# Reading a minibinder's interface with 3-dehydroquinate dehydratase

A phenylalanine on a short helix of bacterial 3-dehydroquinate dehydratase offers its ring to an approaching binder. It shares the site with histidines and small side chains, flanked by a cluster of arginines and glutamates. The binder is a 63-residue miniprotein that lays two helices across this surface.

Target sequence: MNKPKVLVLNGPNLNLLGKREPRIYGSETLQDVERRCADAAHALGLALEFRQSNAEHQLIDWLHDAREHVAGVVINPAAYTHTSVAIADALAALGKPIIEVHISNVHRREAFRHHSFVSALADGVICGCGTEGYVFALRRLATLIGGEGAR

Starting binder: NEEYKKALKKAKKLYKEAEEEFEYVWDNYDVYNDETARKILFSLVMMAEEAEFKIDQLEEKLQ

Co-folded model of the target and the binder:
Amino acid sequence: MNKPKVLVLNGPNLNLLGKREPRIYGSETLQDVERRCADAAHALGLALEFRQSNAEHQLIDWLHDAREHVAGVVINPAAYTHTSVAIADALAALGKPIIEVHISNVHRREAFRHHSFVSALADGVICGCGTEGYVFALRRLATLIGGEGAR
Amino acid sequence: NEEYKKALKKAKKLYKEAEEEFEYVWDNYDVYNDETARKILFSLVMMAEEAEFKIDQLEEKLQ
């Protein structure tokens, strides 16, 4: 029996995590986040795919591919949260559970960060929990994939 | 340091300008149906993020 596979997808500038603005985002790198996600996925009986791109088309292509082989998606869309209908459309076409994650509490920040094309499509939104938010998202996703949680 | 203080003031102004222009575009264009407007919004968010990085670096220097 194959483990359900999940995609953790990361948008622009998250490749610089841990190298910029530690007051806002902490000191962990994206590689540290990937390790946390791998450990969490293993404990949850999930296979993990972890990707990052600054390019809108690449994020879309990965979401299209995910329709065929993943059971759910955790997405931190970064700047595309506020700016991309195309990523929102790809998420709408996914047909699988989606948890949106932000490291900072975007609602405590500037008004432009409150606008989202993604949140209405997500089964949950986790923000302001730091990099632990990815782990929380994976736990919720495991429940949704197993069919035990209310949506 | 006066040069770092001047640079910080400039970075904060740029951040504010990007923020204000984002809201202008959001309020005055059909952002759901206008791809050009959305590309402009993305450029403004990226400008704000770069200004924010400069602010963080400069505030660290001025501690």

All structures and binding effects described here are predicted by computation, and none is measured.

That phenylalanine is the target's Phe112. The binder's first helix passes over it, running from the target's Glu110 toward His115 and Phe117. The second helix crosses the target's Ala79, Tyr80 and Thr83 and continues to the loop holding Arg20 and Glu21. Each variant makes one substitution in the reference, meaning the best design so far, and is compared with it.

## 1. Phe22→Tyr

Phe22→Tyr, in the binder's first helix, leaves predicted affinity about the same. Both rings lie against the target's His82, Phe112 and His115, and the tyrosine hydroxyl adds a hydrogen bond to the His82 backbone. A hydroxyl gives up water to make such a bond, which may be why it brings no net gain. The reference keeps Phe22.

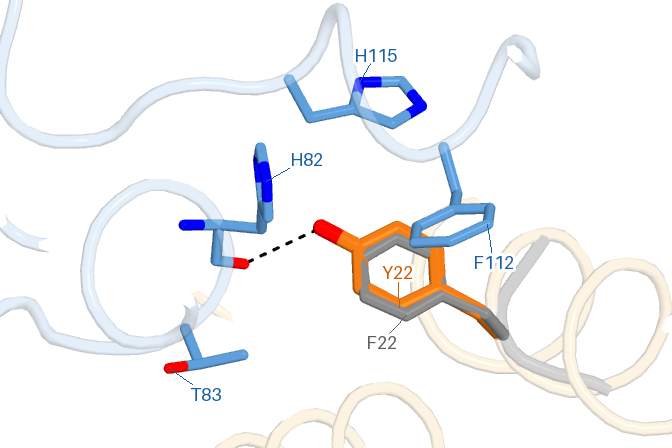
Phe22→Tyr beside the target's His82, Thr83, Phe112 and His115, with the old side chain gray, the new one orange and target residues blue. Throughout, dashed lines are the polar contacts of just the one model drawn; the text goes by what most predictions agree on, which may be fewer bonds.

## 2. Arg38→Gln

Arg38→Gln, in the second helix, ranks far lower and is set aside. The arginine rests against the target's Val85 and Phe117, as its long hydrocarbon stem allows. The variant cannot be placed reliably on the target, so there are no new contacts to compare, and the cause of the drop is uncertain.

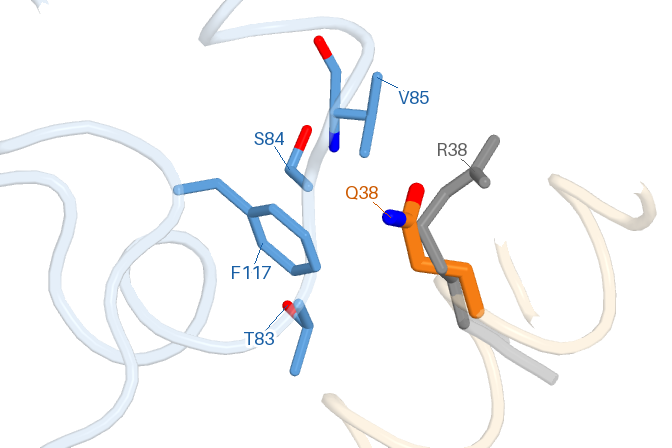
Arg38→Gln, overlaid on the earlier design's pose, near the target's Thr83, Ser84, Val85 and Phe117.

## 3. Asp56→Phe

Asp56→Phe, late in the second helix, is predicted to improve binding and becomes the reference. The aspartate touches the target's Glu21 and forms a salt bridge with Arg23, whereas the phenylalanine lies against Glu21 and Pro22. The binder's Glu50 and Glu59 also lose their salt bridges, to the target's Arg20 and Arg23. Covering a proline with a ring and removing a negative charge near Glu21 plausibly outweigh these ion pairs.

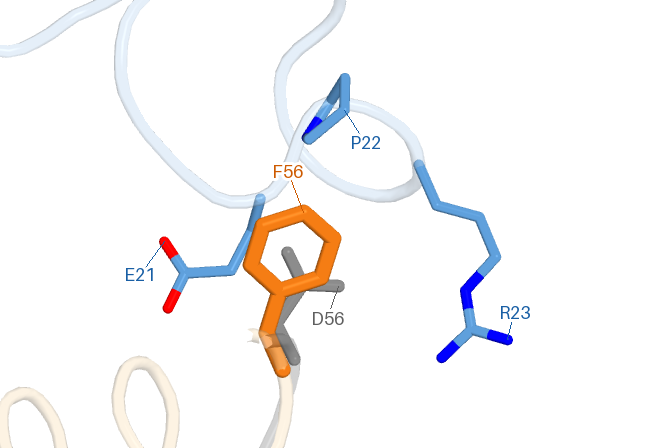
Asp56→Phe beside the target's Glu21, Pro22 and Arg23.

## 4. Glu49→Asp

With Glu49→Asp, midway along the second helix, predicted affinity increases, and the substitution is carried forward. The glutamate hydrogen-bonds to the target's Asn13. The aspartate, one carbon shorter, trades that bond for a salt bridge with Arg113, while a backbone hydrogen bond with Arg20 persists. The shorter reach seems to put the charge where the target can better use it. The binder's Tyr15 also gains contact with the target's Phe112.

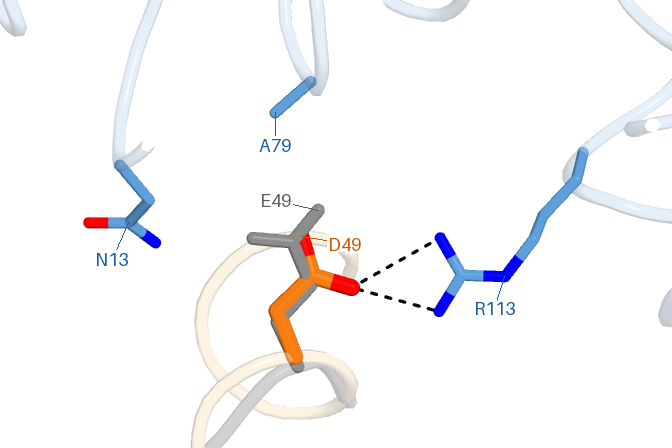
Glu49→Asp among the target's Asn13, Ala79 and Arg113.

## 5. Phe22→Ile

Phe22→Ile is predicted to impair binding severely, so Phe22 stays. Of the target's His82, Phe112 and His115, the isoleucine reaches only Phe112. The binder's Tyr15 and Glu23 also lose their hold on that ring. Since tyrosine is tolerated here, the position appears to need a flat aromatic group broad enough to reach the histidines. Hydrophobicity alone seems insufficient.

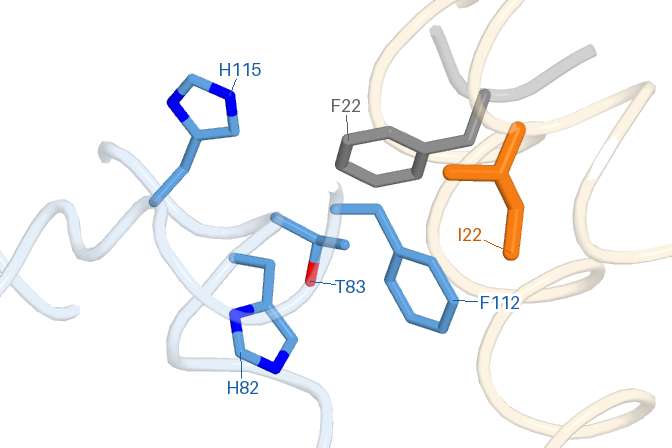
Phe22→Ile with the target's His82, Thr83, Phe112 and His115.

## 6. Asp49→Trp

Predicted affinity decreases sharply with Asp49→Trp, and the reference is unchanged. The indole leans on the target's Asn13 and Arg20, but the salt bridge to Arg113 and the backbone hydrogen bond with Arg20 are gone. The binder's Tyr15 and Val45 lose touch with the target's Phe112 and His82, respectively. A bulky neutral ring is probably a poor substitute for a carboxylate among these arginines.

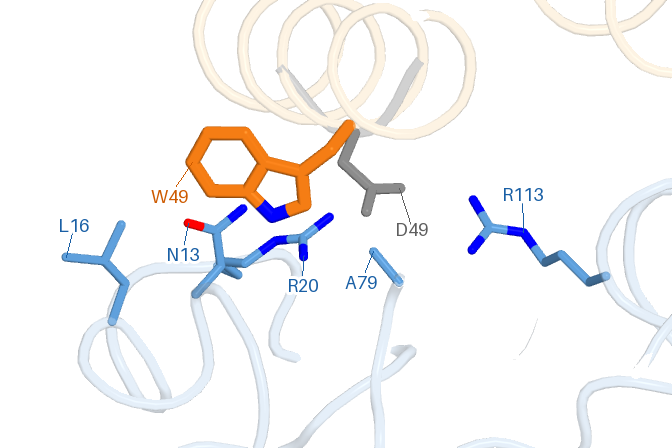
Asp49→Trp amid the target's Asn13, Leu16, Arg20, Ala79 and Arg113.

## 7. Asp49→Thr

Asp49→Thr ranks far below the reference and is dropped. No dependable placement emerges for this variant, so its contacts are unknown. Threonine is close to aspartate in size, but it has no charge to offer the target's Arg113 and is less suited to a helix. Glutamate and aspartate both fare better here than the neutral residues tried, which suggests that negative charge matters as well as size.

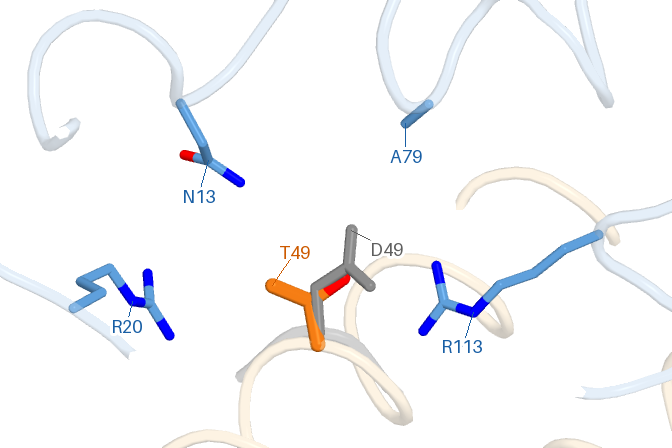
Asp49→Thr near the target's Asn13, Arg20, Ala79 and Arg113.

## 8. Glu23→Asp

Glu23→Asp, in the first helix, is predicted to boost binding and joins the reference. The glutamate touches the target's Phe112 and hydrogen-bonds to its backbone, while the aspartate only grazes that residue. Losing contacts does not explain a gain. One possibility is that holding a long, charged side chain against this spot costs more than the hydrogen bond returns.

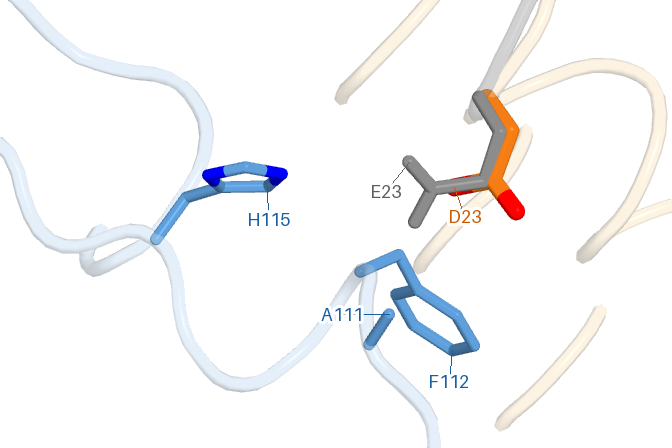
Glu23→Asp next to the target's Ala111, Phe112 and His115.

## 9. Glu50→Ile

Glu50→Ile, in the second helix, is predicted to diminish binding greatly and is not kept. In the current reference, the glutamate again forms a salt bridge with the target's Arg20. The isoleucine finds no lasting partner, and the binder's Phe53 loses contact with the target's Glu21. An acid appears to suit this position, although the bridge alone may not account for the drop, since variant 3 ranks higher despite losing it.

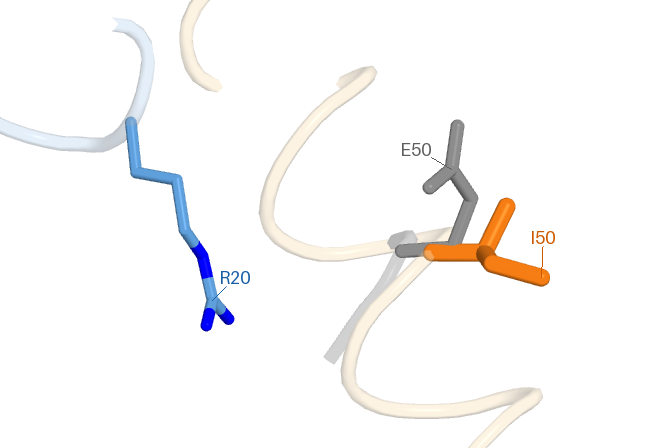
Glu50→Ile opposite the target's Arg20.

## 10. Tyr32→Asn

Tyr32→Asn, in the loop between the binder's helices, ranks about level with the reference, which stays as it is. The tyrosine rests on the target's Phe117, and the smaller asparagine merely brushes Phe117 and Val85. This ring contact at the edge of the interface seems to contribute little. The bridge from the binder's Glu50 to the target's Arg20 also disappears without evident cost.

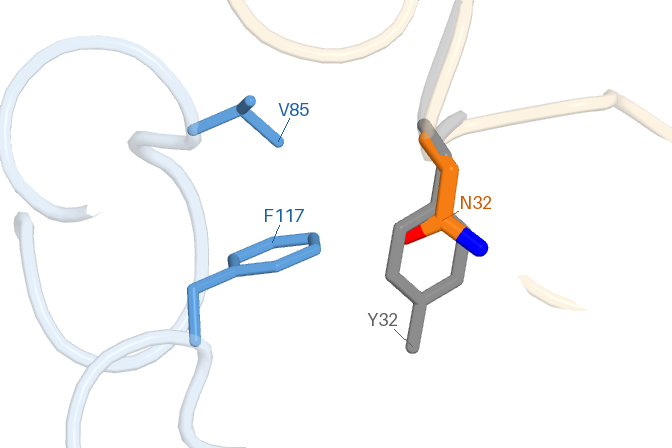
Tyr32→Asn near the target's Val85 and Phe117.

## 11. Tyr15→Leu

With Tyr15→Leu, in the first helix, predicted affinity decreases steeply, so the tyrosine is retained. Tyr15 hydrogen-bonds to the target's Glu110 and Arg113 while lying against Glu110 and Phe112. Leucine has no polar tip and hardly reaches Glu110. The disturbance spreads, as the binder's Phe22 loses the target's His82 and His115, and the binder's Glu52 ends up near the like-charged Glu110 of the target. The tyrosine may therefore help seat the whole binder.

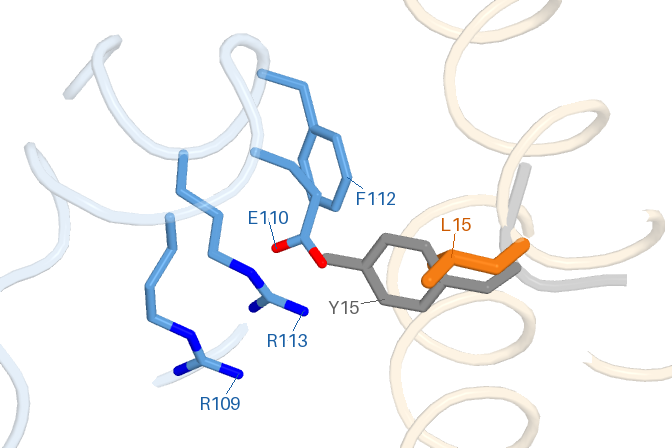
Tyr15→Leu facing the target's Arg109, Glu110, Phe112 and Arg113.

## 12. Arg38→Gln

Arg38→Gln, now made in the current reference, has little effect on predicted binding and is not adopted. Arginine and glutamine both touch the target's Val85, so neither the charge nor the extra length seems necessary here. The same substitution ranks far lower in variant 2. The intervening substitutions may have made the interface more forgiving, or the earlier result may reflect an uncertain prediction.

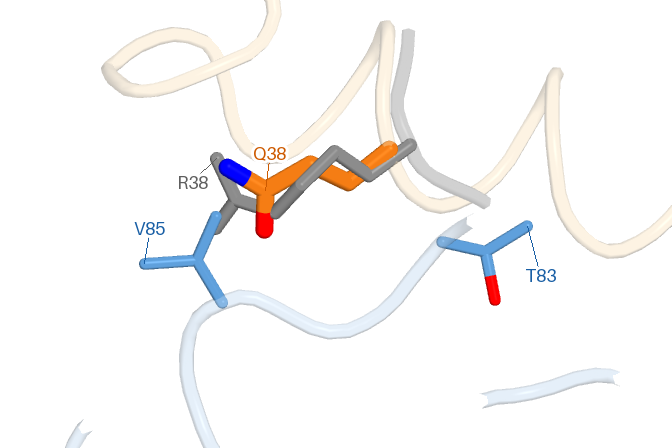
Arg38→Gln beside the target's Thr83 and Val85.

## 13. Leu41→Met

Predicted affinity holds roughly steady with Leu41→Met, in the second helix, and Leu41 remains. Either side chain sits against the target's Thr83. The two are similar in volume and both nonpolar, so this contact probably asks for modest hydrophobic bulk without demanding a particular shape.

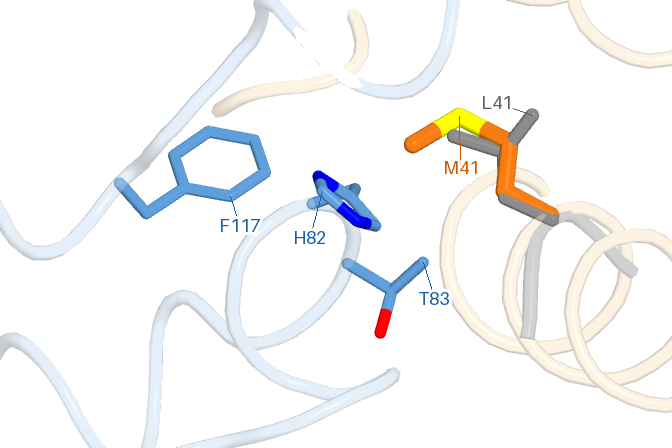
Leu41→Met with the target's His82, Thr83 and Phe117.

## 14. Tyr15→Val

Tyr15→Val is predicted to impair binding heavily and is discarded. The variant's position on the target is too uncertain to read contacts from. Valine is shorter than leucine and equally unable to replace the hydrogen bonds to the target's Glu110 and Arg113. Both results point to a need for tyrosine's reach and chemistry, though they do not separate the ring's role from the hydroxyl's.

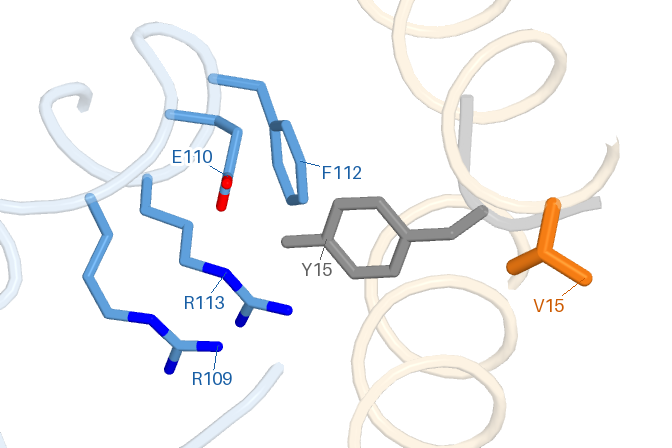
Tyr15→Val, overlaid on the earlier design's pose, near the target's Arg109, Glu110, Phe112 and Arg113.

## 15. Glu60→Asp

Glu60→Asp, near the end of the second helix, makes no appreciable difference to the ranking, and the reference stands. The glutamate has no persistent partner on the target, whereas the aspartate forms a salt bridge with Arg23. Ion pairs at an interface's rim compete with water, which may explain why this one adds so little.

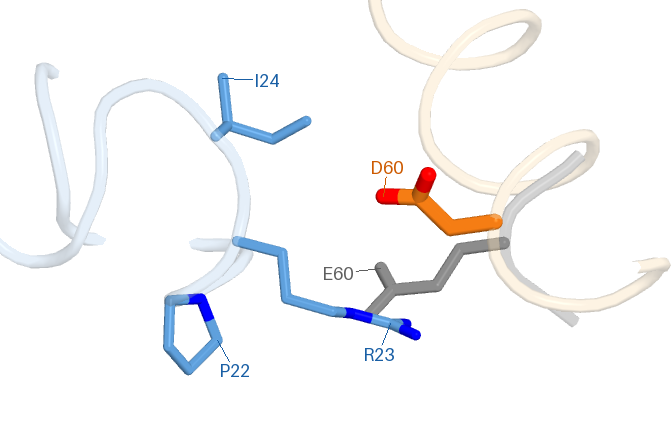
Glu60→Asp near the target's Pro22, Arg23 and Ile24.

## 16. Tyr32→Arg

Tyr32→Arg leaves predicted binding essentially unchanged and is not carried forward. The arginine takes over the tyrosine's contact with the target's Phe117. Aromatic, small polar and positively charged residues all rank alike here, so this loop position appears permissive.

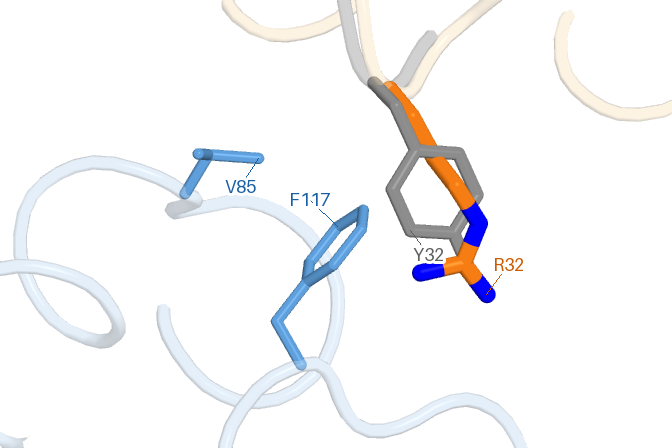
Tyr32→Arg alongside the target's Val85 and Phe117.

## 17. Val45→Phe

Val45→Phe, in the second helix, ranks lower, and the valine stays. Val45 nestles against the target's Ala79, His82 and Phe112. The phenylalanine keeps those partners and extends to Arg113, but its neighbors shift. The binder's Phe22 loses the target's His82 and His115, and the binder's Asp49 turns from the target's Arg113 to Asn13 and Arg20. The larger ring likely crowds a space that valine already fills.

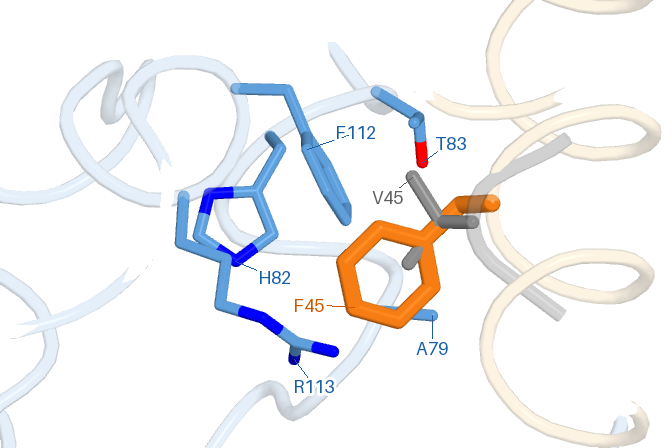
Val45→Phe among the target's Ala79, His82, Thr83, Phe112 and Arg113.

## 18. Glu52→Asp

Glu52→Asp, in the second helix, is predicted to diminish binding, so Glu52 is kept. The glutamate forms salt bridges with the target's Arg109 and Arg113, while the aspartate holds only Arg109. It is probably too short to span both. The same shortening that helps at positions 23 and 49 hurts here, so the length of each acid has to suit its own surroundings.

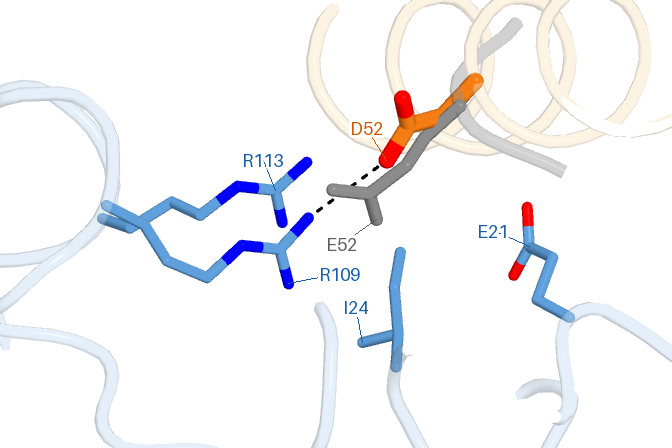
Glu52→Asp with the target's Glu21, Ile24, Arg109 and Arg113.

## The resulting design

The best design overall carries Asp56→Phe, Glu49→Asp and Glu23→Asp. It ranks far higher than the starting binder, and its interface is predicted with confidence.

Final binder: NEEYKKALKKAKKLYKEAEEEFDYVWDNYDVYNDETARKILFSLVMMADEAEFKIFQLEEKLQ

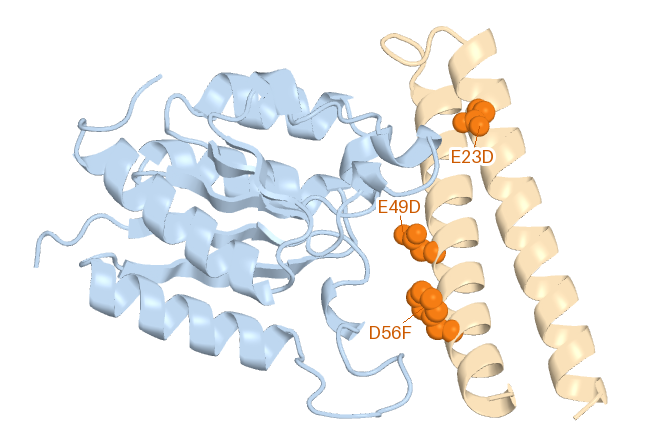
The whole final complex, with the target pale blue, the binder pale orange and the side chains that differ from the start as orange spheres.

## What this target wants from a binder

Around the target's Phe112, the predictions favor tyrosine at binder position 15 to bond with Glu110 and Arg113, an aromatic ring at 22 to reach His82 and His115, and a compact valine at 45. Facing the target's arginines, they favor acids of the appropriate length: aspartate at 49 for Arg113, glutamate at 52 for Arg109 and Arg113, and glutamate at 50 near Arg20.

Aspartate is preferred to glutamate at 23, and phenylalanine to aspartate at 56, although the contacts of Phe56 are not evident in the final model. The binder's Glu19, Trp26, Phe42, Met46 and Phe53 also line the interface, but their preferences are untested. Positions 32, 41 and 60 accept the substitutions tried, while the tolerance of 38 varies with the background.

The predictions argue against aliphatic replacements at 15 and 22, neutral residues at 49 and 50, a large ring at 45 and a shortened acid at 52. They give little reward for an extra salt bridge at the rim, and favor preserving the fit around the target's Phe112 and Arg113.